The target is a signal transduction protein with CBS domains, from Thermoprotei.

Target sequence: MYVVRKVGELIKREPVTVSPSTSIRDAVKLMNERNVGSVVITDPEGRVLGIFTERDLVRVIAGDISLDSDIGSVMTKNPVVVFEEDPVSKAVTIMAERRIRHLPVVTRRGTLRGVITARDITETFKKYLDELGDVGD

Starting binder: DDDDDDDDDEDFDIEEVLDWADRLMKKIKKKNGAAPEELKKINEKKDELKKEHKENPGDEETNFVIYMDLMELLFELLDIYMELAAQ

Backbone model:
């Protein structure tokens, strides 16, 4: 049984990204179309500027912020990231300590590689437990 | 017409993860014939998190932290199991 040890190995798909000038409305449409709970805001070189999540959208709606506003004005700026070579345990610790559920993953050069979520970690562990043949199969 | 809302509490099902820990500890004991000493420390930590969960019902942010701390313990248990399996 292979056990994923590095954060980059948890990445299942290409990250969903927008520019800081993208409207909140268009970013949310993209989140819905791609069936993701977050988008990463990047510069033209693919470096992380921010992240915007479904929880952030609740804040936007509750605050009566226009959906025509730039997402850069409401994004979480300079979010905590992990490197793709970091151990999975580091990502788990960060999610717990910072109370965050979406964690951008970057290369050593700082370019966005993907996003991992608390759900990704849970689903990965569930697969390991299933492969071990649980008591009561 | 599924009127079940996705409940954020379902993403942090602490009872399920506690069950996963217990099942993995049983597998470790079965493979080694007795519980290794490092399991004692992990089980004490698990019991502390279980108590904290019972003391904070419905607190979504606390439950998330407890859930992720339990996930960390699960990866520690898996490492122990994999080391024993390699012997």

Nothing is measured experimentally: every structure and outcome here is a computed prediction.

## Trial 1

The binder takes Arg23 to Leu, Glu60 to Pro and Glu61 to Asp. Arg23 lies against target Asp134, Glu60 grazes target Arg101, and Glu61 forms salt bridges with Arg55 and Arg101.

The set is predicted to roughly match the starting design, which remains the template. Leu23 loses contact and Pro60 stays marginal. Asp61 still reaches Arg55, so a shorter acid seems tolerable.

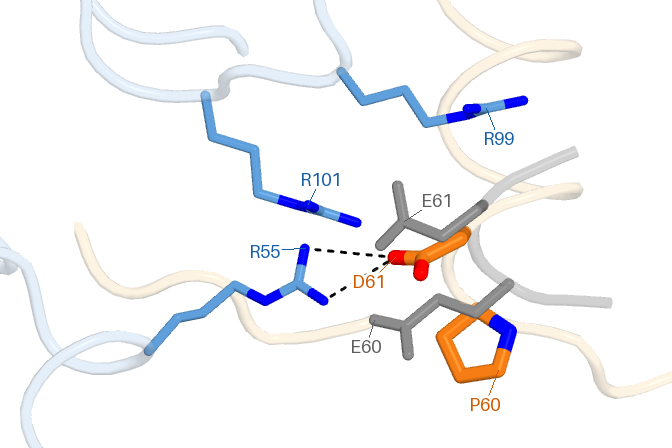
Glu61 to Asp and Glu60 to Pro near Arg55, Arg99 and Arg101, with old side chains gray, new ones orange and target residues blue. Only one of the repeated predictions is pictured each time, with dashes for its possible hydrogen bonds; the text counts only contacts that most of the models share.

## Trial 2

Phe12 to Val and Leu74 to Met accompany Glu60 to Pro. The binder's loop residue Phe12 rests on target Arg101, and Leu74, in helix 3, on target Phe125.

This variant is predicted to associate less readily than the template. Met74 keeps its partner, but Val12 disengages. Pro60 was tolerated earlier, pointing to the lost ring or the more flexible methionine.

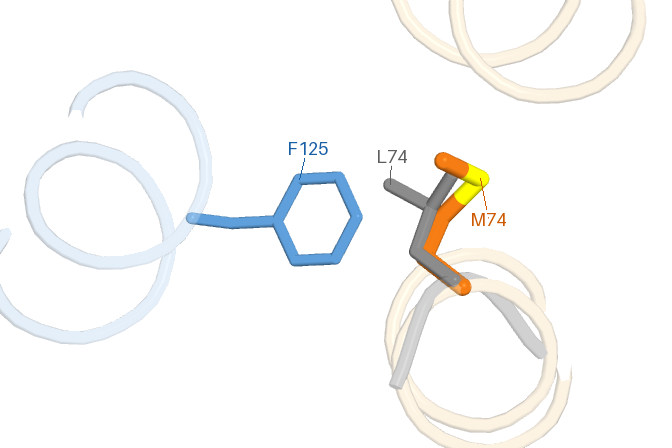
Leu74 to Met beside target Phe125.

## Trial 3

The mutations are Glu60 to Ala, Met68 to Ile and Leu74 to Val, all in helix 3. Met68 covers target Val92, Met95 and Ala96, while Leu74 meets Phe125 and Glu60 is peripheral.

The modelled grip loosens sharply. Ile68 misses Val92, and although Val74 still touches Phe125, neighbouring binder residues lose hydrophobic contacts. Shorter, beta-branched side chains may fit this surface poorly.

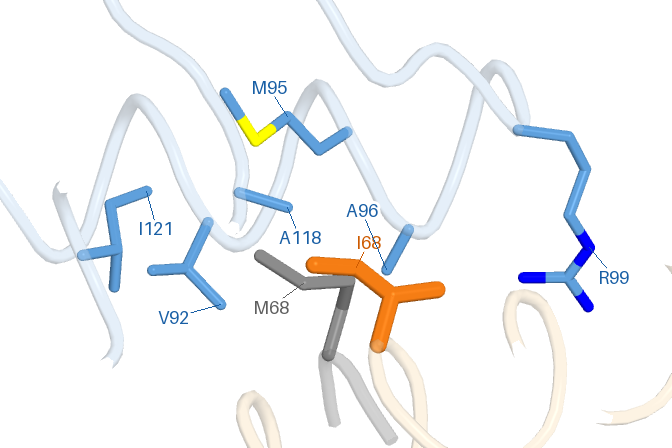
Met68 to Ile near target Val92, Met95 and Ala96.

## Trial 4

Phe12 to Ile, Glu61 to Leu and Met71 to Ala come together. The first two positions contact target Arg101, and Met71 sits against target Ile121 and Phe125.

The set is predicted to underperform the template badly. All three replacements merely skim the target. Leucine cannot form salt bridges, and alanine probably leaves a hydrophobic gap.

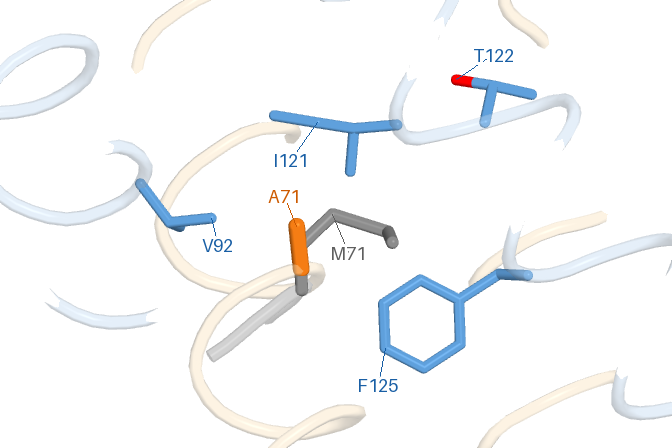
Met71 to Ala near target Ile121 and Phe125.

## Trial 5

Asp11 to Val, Phe12 to His and Leu74 to Met alter contacts with target Arg119, Arg101 and Phe125, respectively.

Predicted association is weaker than the template's. Met74 holds Phe125, but both loop positions disengage, sacrificing a salt bridge and ring packing. As in trial 2, the effects of positions 12 and 74 cannot be separated.

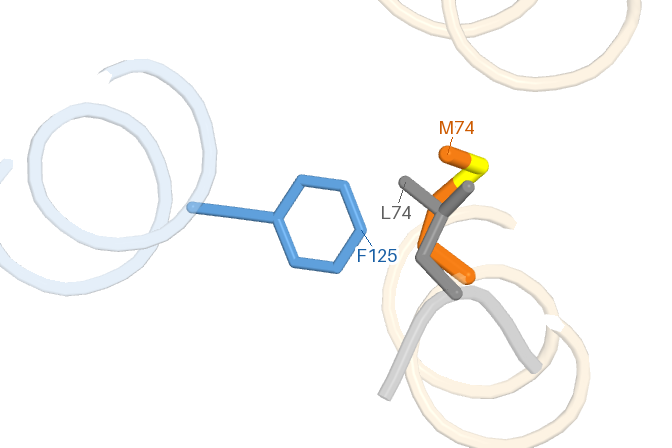
Leu74 to Met against target Phe125.

## Trial 6

The binder receives Glu61 to Asp, Val65 to Leu and Phe75 to Trp. Beside Glu61's salt bridges, Val65 touches target Arg99; Phe75 nestles among target Val88, Ile121 and Phe125.

The computed hold slackens. Trp75 also reaches Thr124 and Tyr128, and Leu65 retains Arg99, but Asp61 forms no salt bridge and binder Leu78 and Met82 leave target Val3. The bulkier side chains may shift the helix.

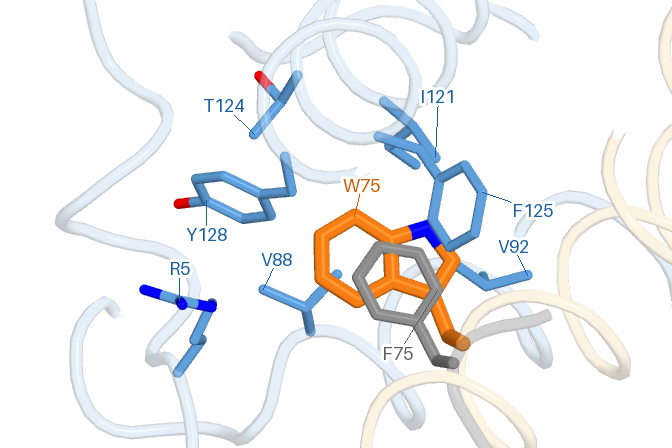
Phe75 to Trp among target Val88, Ile121, Thr124, Phe125 and Tyr128.

## Trial 7

Glu61 to Leu joins Phe64 to Gln and Met82 to Phe. Next to Glu61's arginine partners, Phe64 contacts target Met95, Arg99, Ile100, Arg101 and Ala118. Met82 touches target Met1 and Val3.

The set falls far below the template in prediction. Phe82 adds Leu132, but Leu61 and Gln64 only brush Arg99. Losing both the charge pairing and the ring's broad packing is the likely cost.

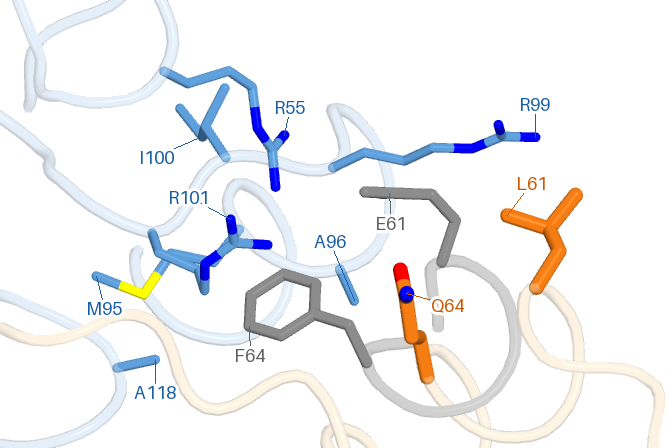
Phe64 to Gln and Glu61 to Leu near target Arg55, Met95, Arg99 and Arg101.

## Trial 8

This trial combines Phe12 to Asn, Glu61 to Gln and Asp79 to Thr. Positions 12 and 61 engage target Arg101, while Asp79 lies just within reach of target Arg5.

The variant is expected to associate much less readily. Asn12 and Thr79 make no lasting contact, and Gln61 only grazes Arg55. Glutamine preserves glutamate's size, suggesting that charge matters here.

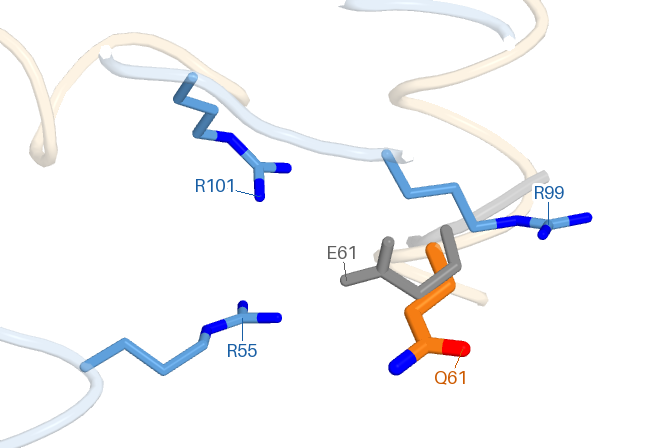
Glu61 to Gln near target Arg55, Arg99 and Arg101.

## Trial 9

Met71 to Arg, Glu72 to Asp and Met82 to Leu alter helix 3. Met71 faces target Ile121 and Phe125, Glu72 hydrogen-bonds to Thr93, and Met82 meets Met1 and Val3.

The predicted grip weakens drastically. The binder cannot be placed reliably, so contacts offer no explanation. Burying arginine's charge against hydrophobic residues is one plausible problem.

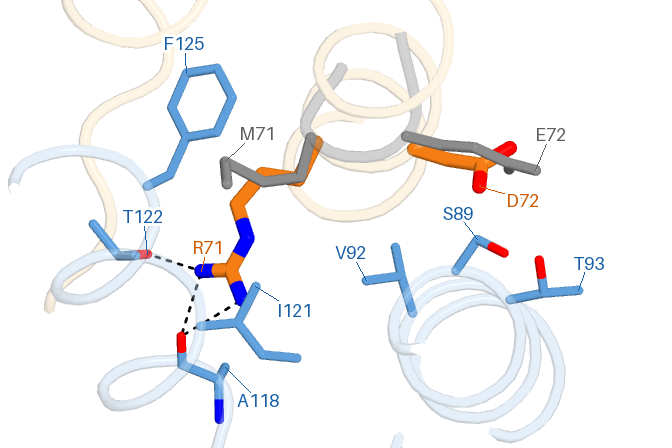
Met71 to Arg and Glu72 to Asp, with target Thr93, Ile121 and Phe125.

## Trial 10

Glu60 to Gln comes with Phe64 to Leu and Leu78 to Ala. Glu60 is peripheral, Phe64 fills the site around target Met95, and Leu78 touches target Val3, Phe125 and Tyr128.

The set is predicted to underperform the template. Leu64 retains only Arg99 and Arg101, and Ala78 loses Val3. Hydrophobic character without sufficient size appears inadequate.

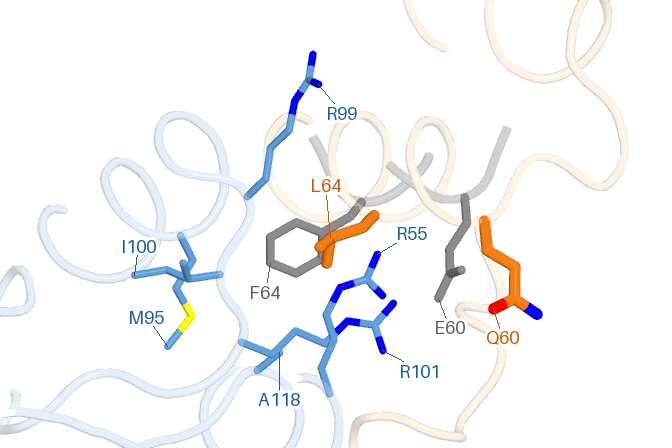
Phe64 to Leu and Glu60 to Gln near target Met95, Arg99 and Arg101.

## Trial 11

The mutations are Phe64 to His, Asp69 to Glu and Leu78 to Asp. Phe64 and Leu78 occupy the sites just described; Asp69 skims target Ala96.

Modelled association drops steeply. His64 hydrogen-bonds to the target's Ile100 backbone, and Asp78 pairs with Arg5 and bonds to Tyr128, while Glu69 stays marginal. These polar gains apparently cannot repay the packing lost on Met95, Ala118 and Phe125.

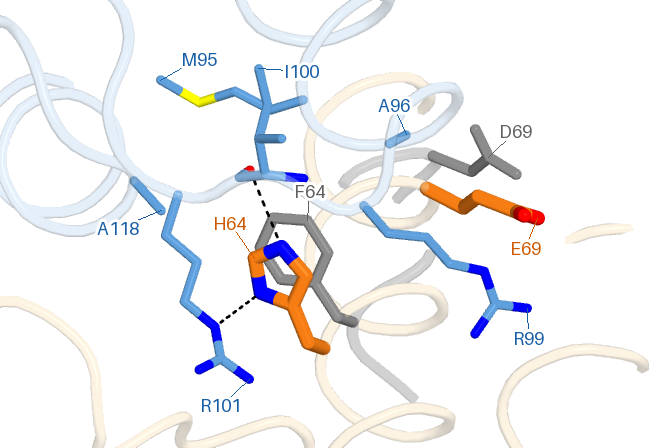
Phe64 to His and Asp69 to Glu near target Met95, Ala96, Ile100 and Arg101.

## Trial 12

Asp11 to Gly, Val65 to Ser and Phe75 to Trp affect a salt bridge to target Arg119, a contact with Arg99, and the pocket around Val88.

The predicted grip is essentially unchanged, and the template stays. Gly11 loses the bridge, Ser65 hydrogen-bonds to Arg99, and Trp75 again extends to Thr124 and Tyr128. Tryptophan can evidently fit, so trial 6's decline may involve its companion mutations.

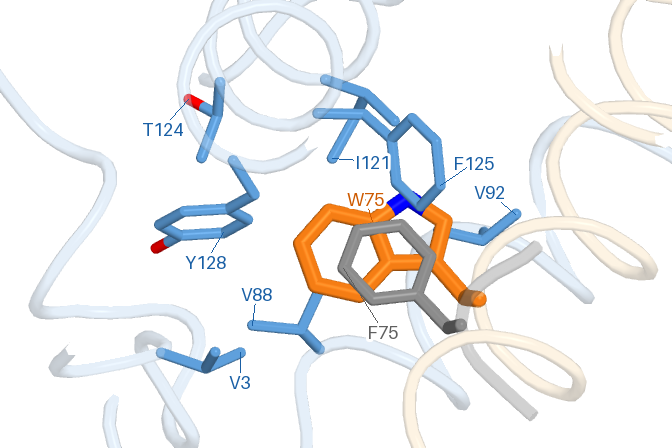
Phe75 to Trp near target Val88, Ile121, Thr124, Phe125 and Tyr128.

## Trial 13

The binder takes Asp69 to Arg, Met71 to Leu and Asp79 to Tyr. The aspartates hardly reach target Ala96 and Arg5, respectively, while Met71 contacts Ile121 and Phe125.

The set is predicted to outperform the template and replaces it, carrying all three mutations forward. Arg69 leans on Ala96, and Tyr79 covers Val3 and Arg5 while hydrogen-bonding to the Val4 backbone. Leu71 touches only lightly, so the gain plausibly comes from the newly engaged edges.

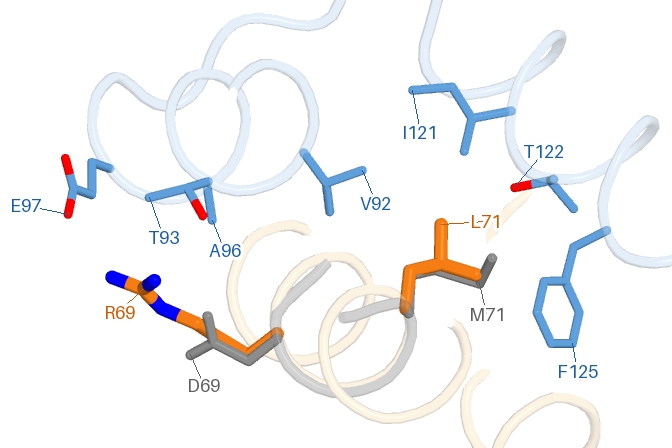
Met71 to Leu and Asp69 to Arg near target Val92, Ala96, Ile121 and Phe125.

## Trial 14

Phe64 to Thr, Glu72 to Asp and Tyr79 to Asn follow. Phe64 occupies the target's Met95 site, Glu72 contacts Val92 and Thr93, and Tyr79 spans Val3 to Arg5.

This variant is predicted to associate far less readily than the template. Thr64 and Asp72 scarcely touch the target, and Asn79 detaches. Each replacement probably lacks the necessary reach.

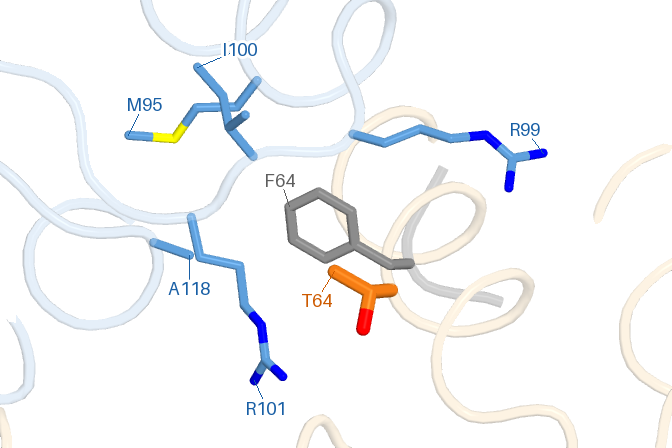
Phe64 to Thr near target Met95, Arg99 and Arg101.

## Trial 15

Phe64 to Arg, Phe75 to Tyr and Tyr79 to Val change the rings facing target Met95, Ile121 and Val3, respectively.

The computed grip loosens greatly. Tyr75 bonds to the Val4 backbone but leaves Ile121, and Val79 loses contact. Arg64 sits near target Arg55 and Arg101, where repulsion likely compounds the lost packing.

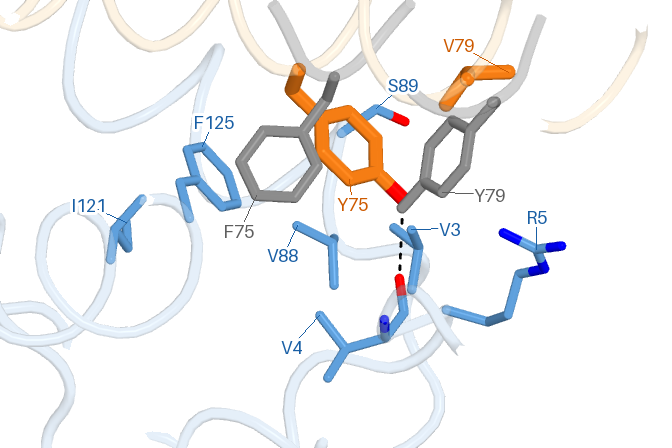
Phe75 to Tyr and Tyr79 to Val near target Val3, Val4, Arg5 and Val88.

## Trial 16

The mutations are Asp4 to Leu, Phe12 to Gln and Val65 to Leu. In this template, Asp4 pairs with target Arg13 and touches Asn35, Phe12 rests on Ala118, and Val65 on Arg99.

The set is predicted to trail the template. Leu4 and Gln12 disengage, Leu65 moves to Ala96, and binder Glu61 trades Arg55 and Arg101 for Arg99. Weaker loop anchoring or this rearrangement could be responsible.

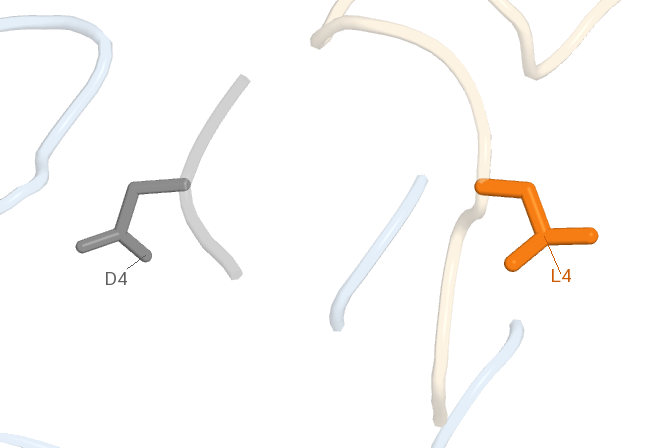
Asp4 to Leu, with the old binder overlaid on the new pose and no target residue close enough to draw.

## Trial 17

Glu72 to Gln, Leu74 to Tyr and Leu78 to Val alter residues facing target Thr93, Phe125 and Tyr128, respectively.

The variant is expected to associate about as readily as the template, which stays. Gln72 preserves the Thr93 hydrogen bond, suggesting that charge is dispensable there. Tyr74 bonds to the backbone of target Phe125 and Leu129, perhaps offsetting Val78's loss of Phe125.

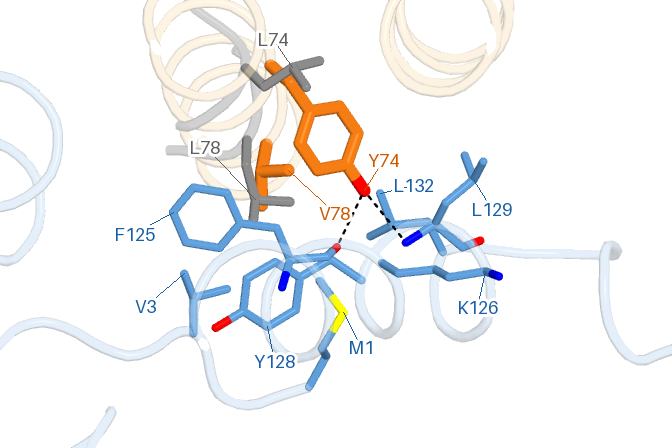
Leu78 to Val and Leu74 to Tyr near target Val3, Phe125, Tyr128 and Leu129.

## Trial 18

The binder receives Val65 to Ser, Tyr67 to Phe and Glu72 to Lys. Val65 touches target Arg99, while Tyr67 and Glu72 hydrogen-bond to Thr122 and Thr93, respectively.

The predicted grip tightens, and all three mutations are kept. Ser65 bonds to the target's Ala96 backbone, Phe67 rests on Thr122 without a hydroxyl, and Lys72 maintains the Thr93 bond. Binder Leu71 settles against Ile121 and Phe125, suggesting a closer fit that no single mutation can claim.

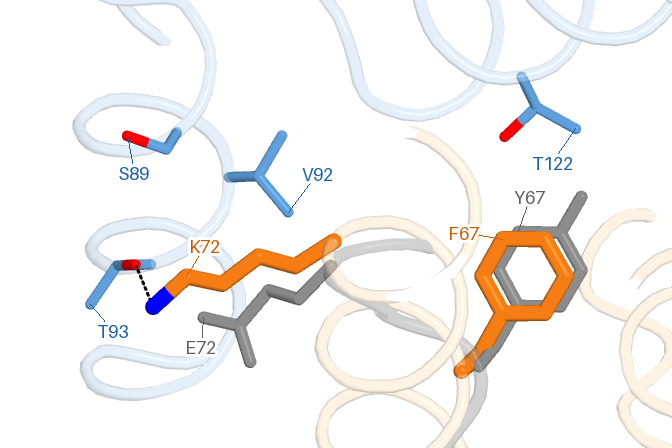
Glu72 to Lys and Tyr67 to Phe near target Thr93 and Thr122.

## The resulting design

The best design, with a confidently predicted interface, comes from trial 18. It carries Val65 to Ser, Tyr67 to Phe, Asp69 to Arg, Met71 to Leu, Glu72 to Lys and Asp79 to Tyr.

Final binder: DDDDDDDDDEDFDIEEVLDWADRLMKKIKKKNGAAPEELKKINEKKDELKKEHKENPGDEETNFSIFMRLLKLLFELLYIYMELAAQ

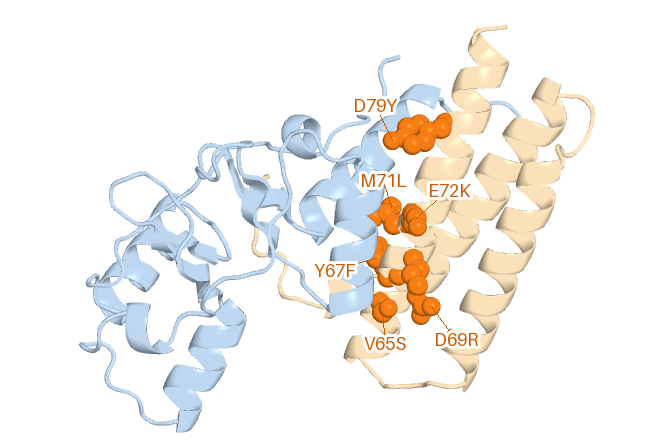
The final complex, with the target pale blue, the binder pale orange and mutated side chains as orange spheres.

## What the target wants

The predictions favor a hydrophobic face on binder helix 3: Phe64 in the target's Met95 site, Met68 over Val92, and leucines at 71, 74 and 78 with Phe75 around Phe125. Binder Trp20, never varied, also covers Phe125.

Around this core, they favor an acid at 61 for target Arg55 and Arg101, small polar Ser65, a long hydrogen-bonding side chain at 72 for Thr93, and Tyr79 along the target's N-terminus.

Predicted binding suffers in every set replacing Phe12 or Phe64, neutralising Glu61 or shortening position 72 to Asp. Charge at 64, 71 or 78 and alanine in the core also look best avoided. Because mutations always come in groups, these preferences remain inferences.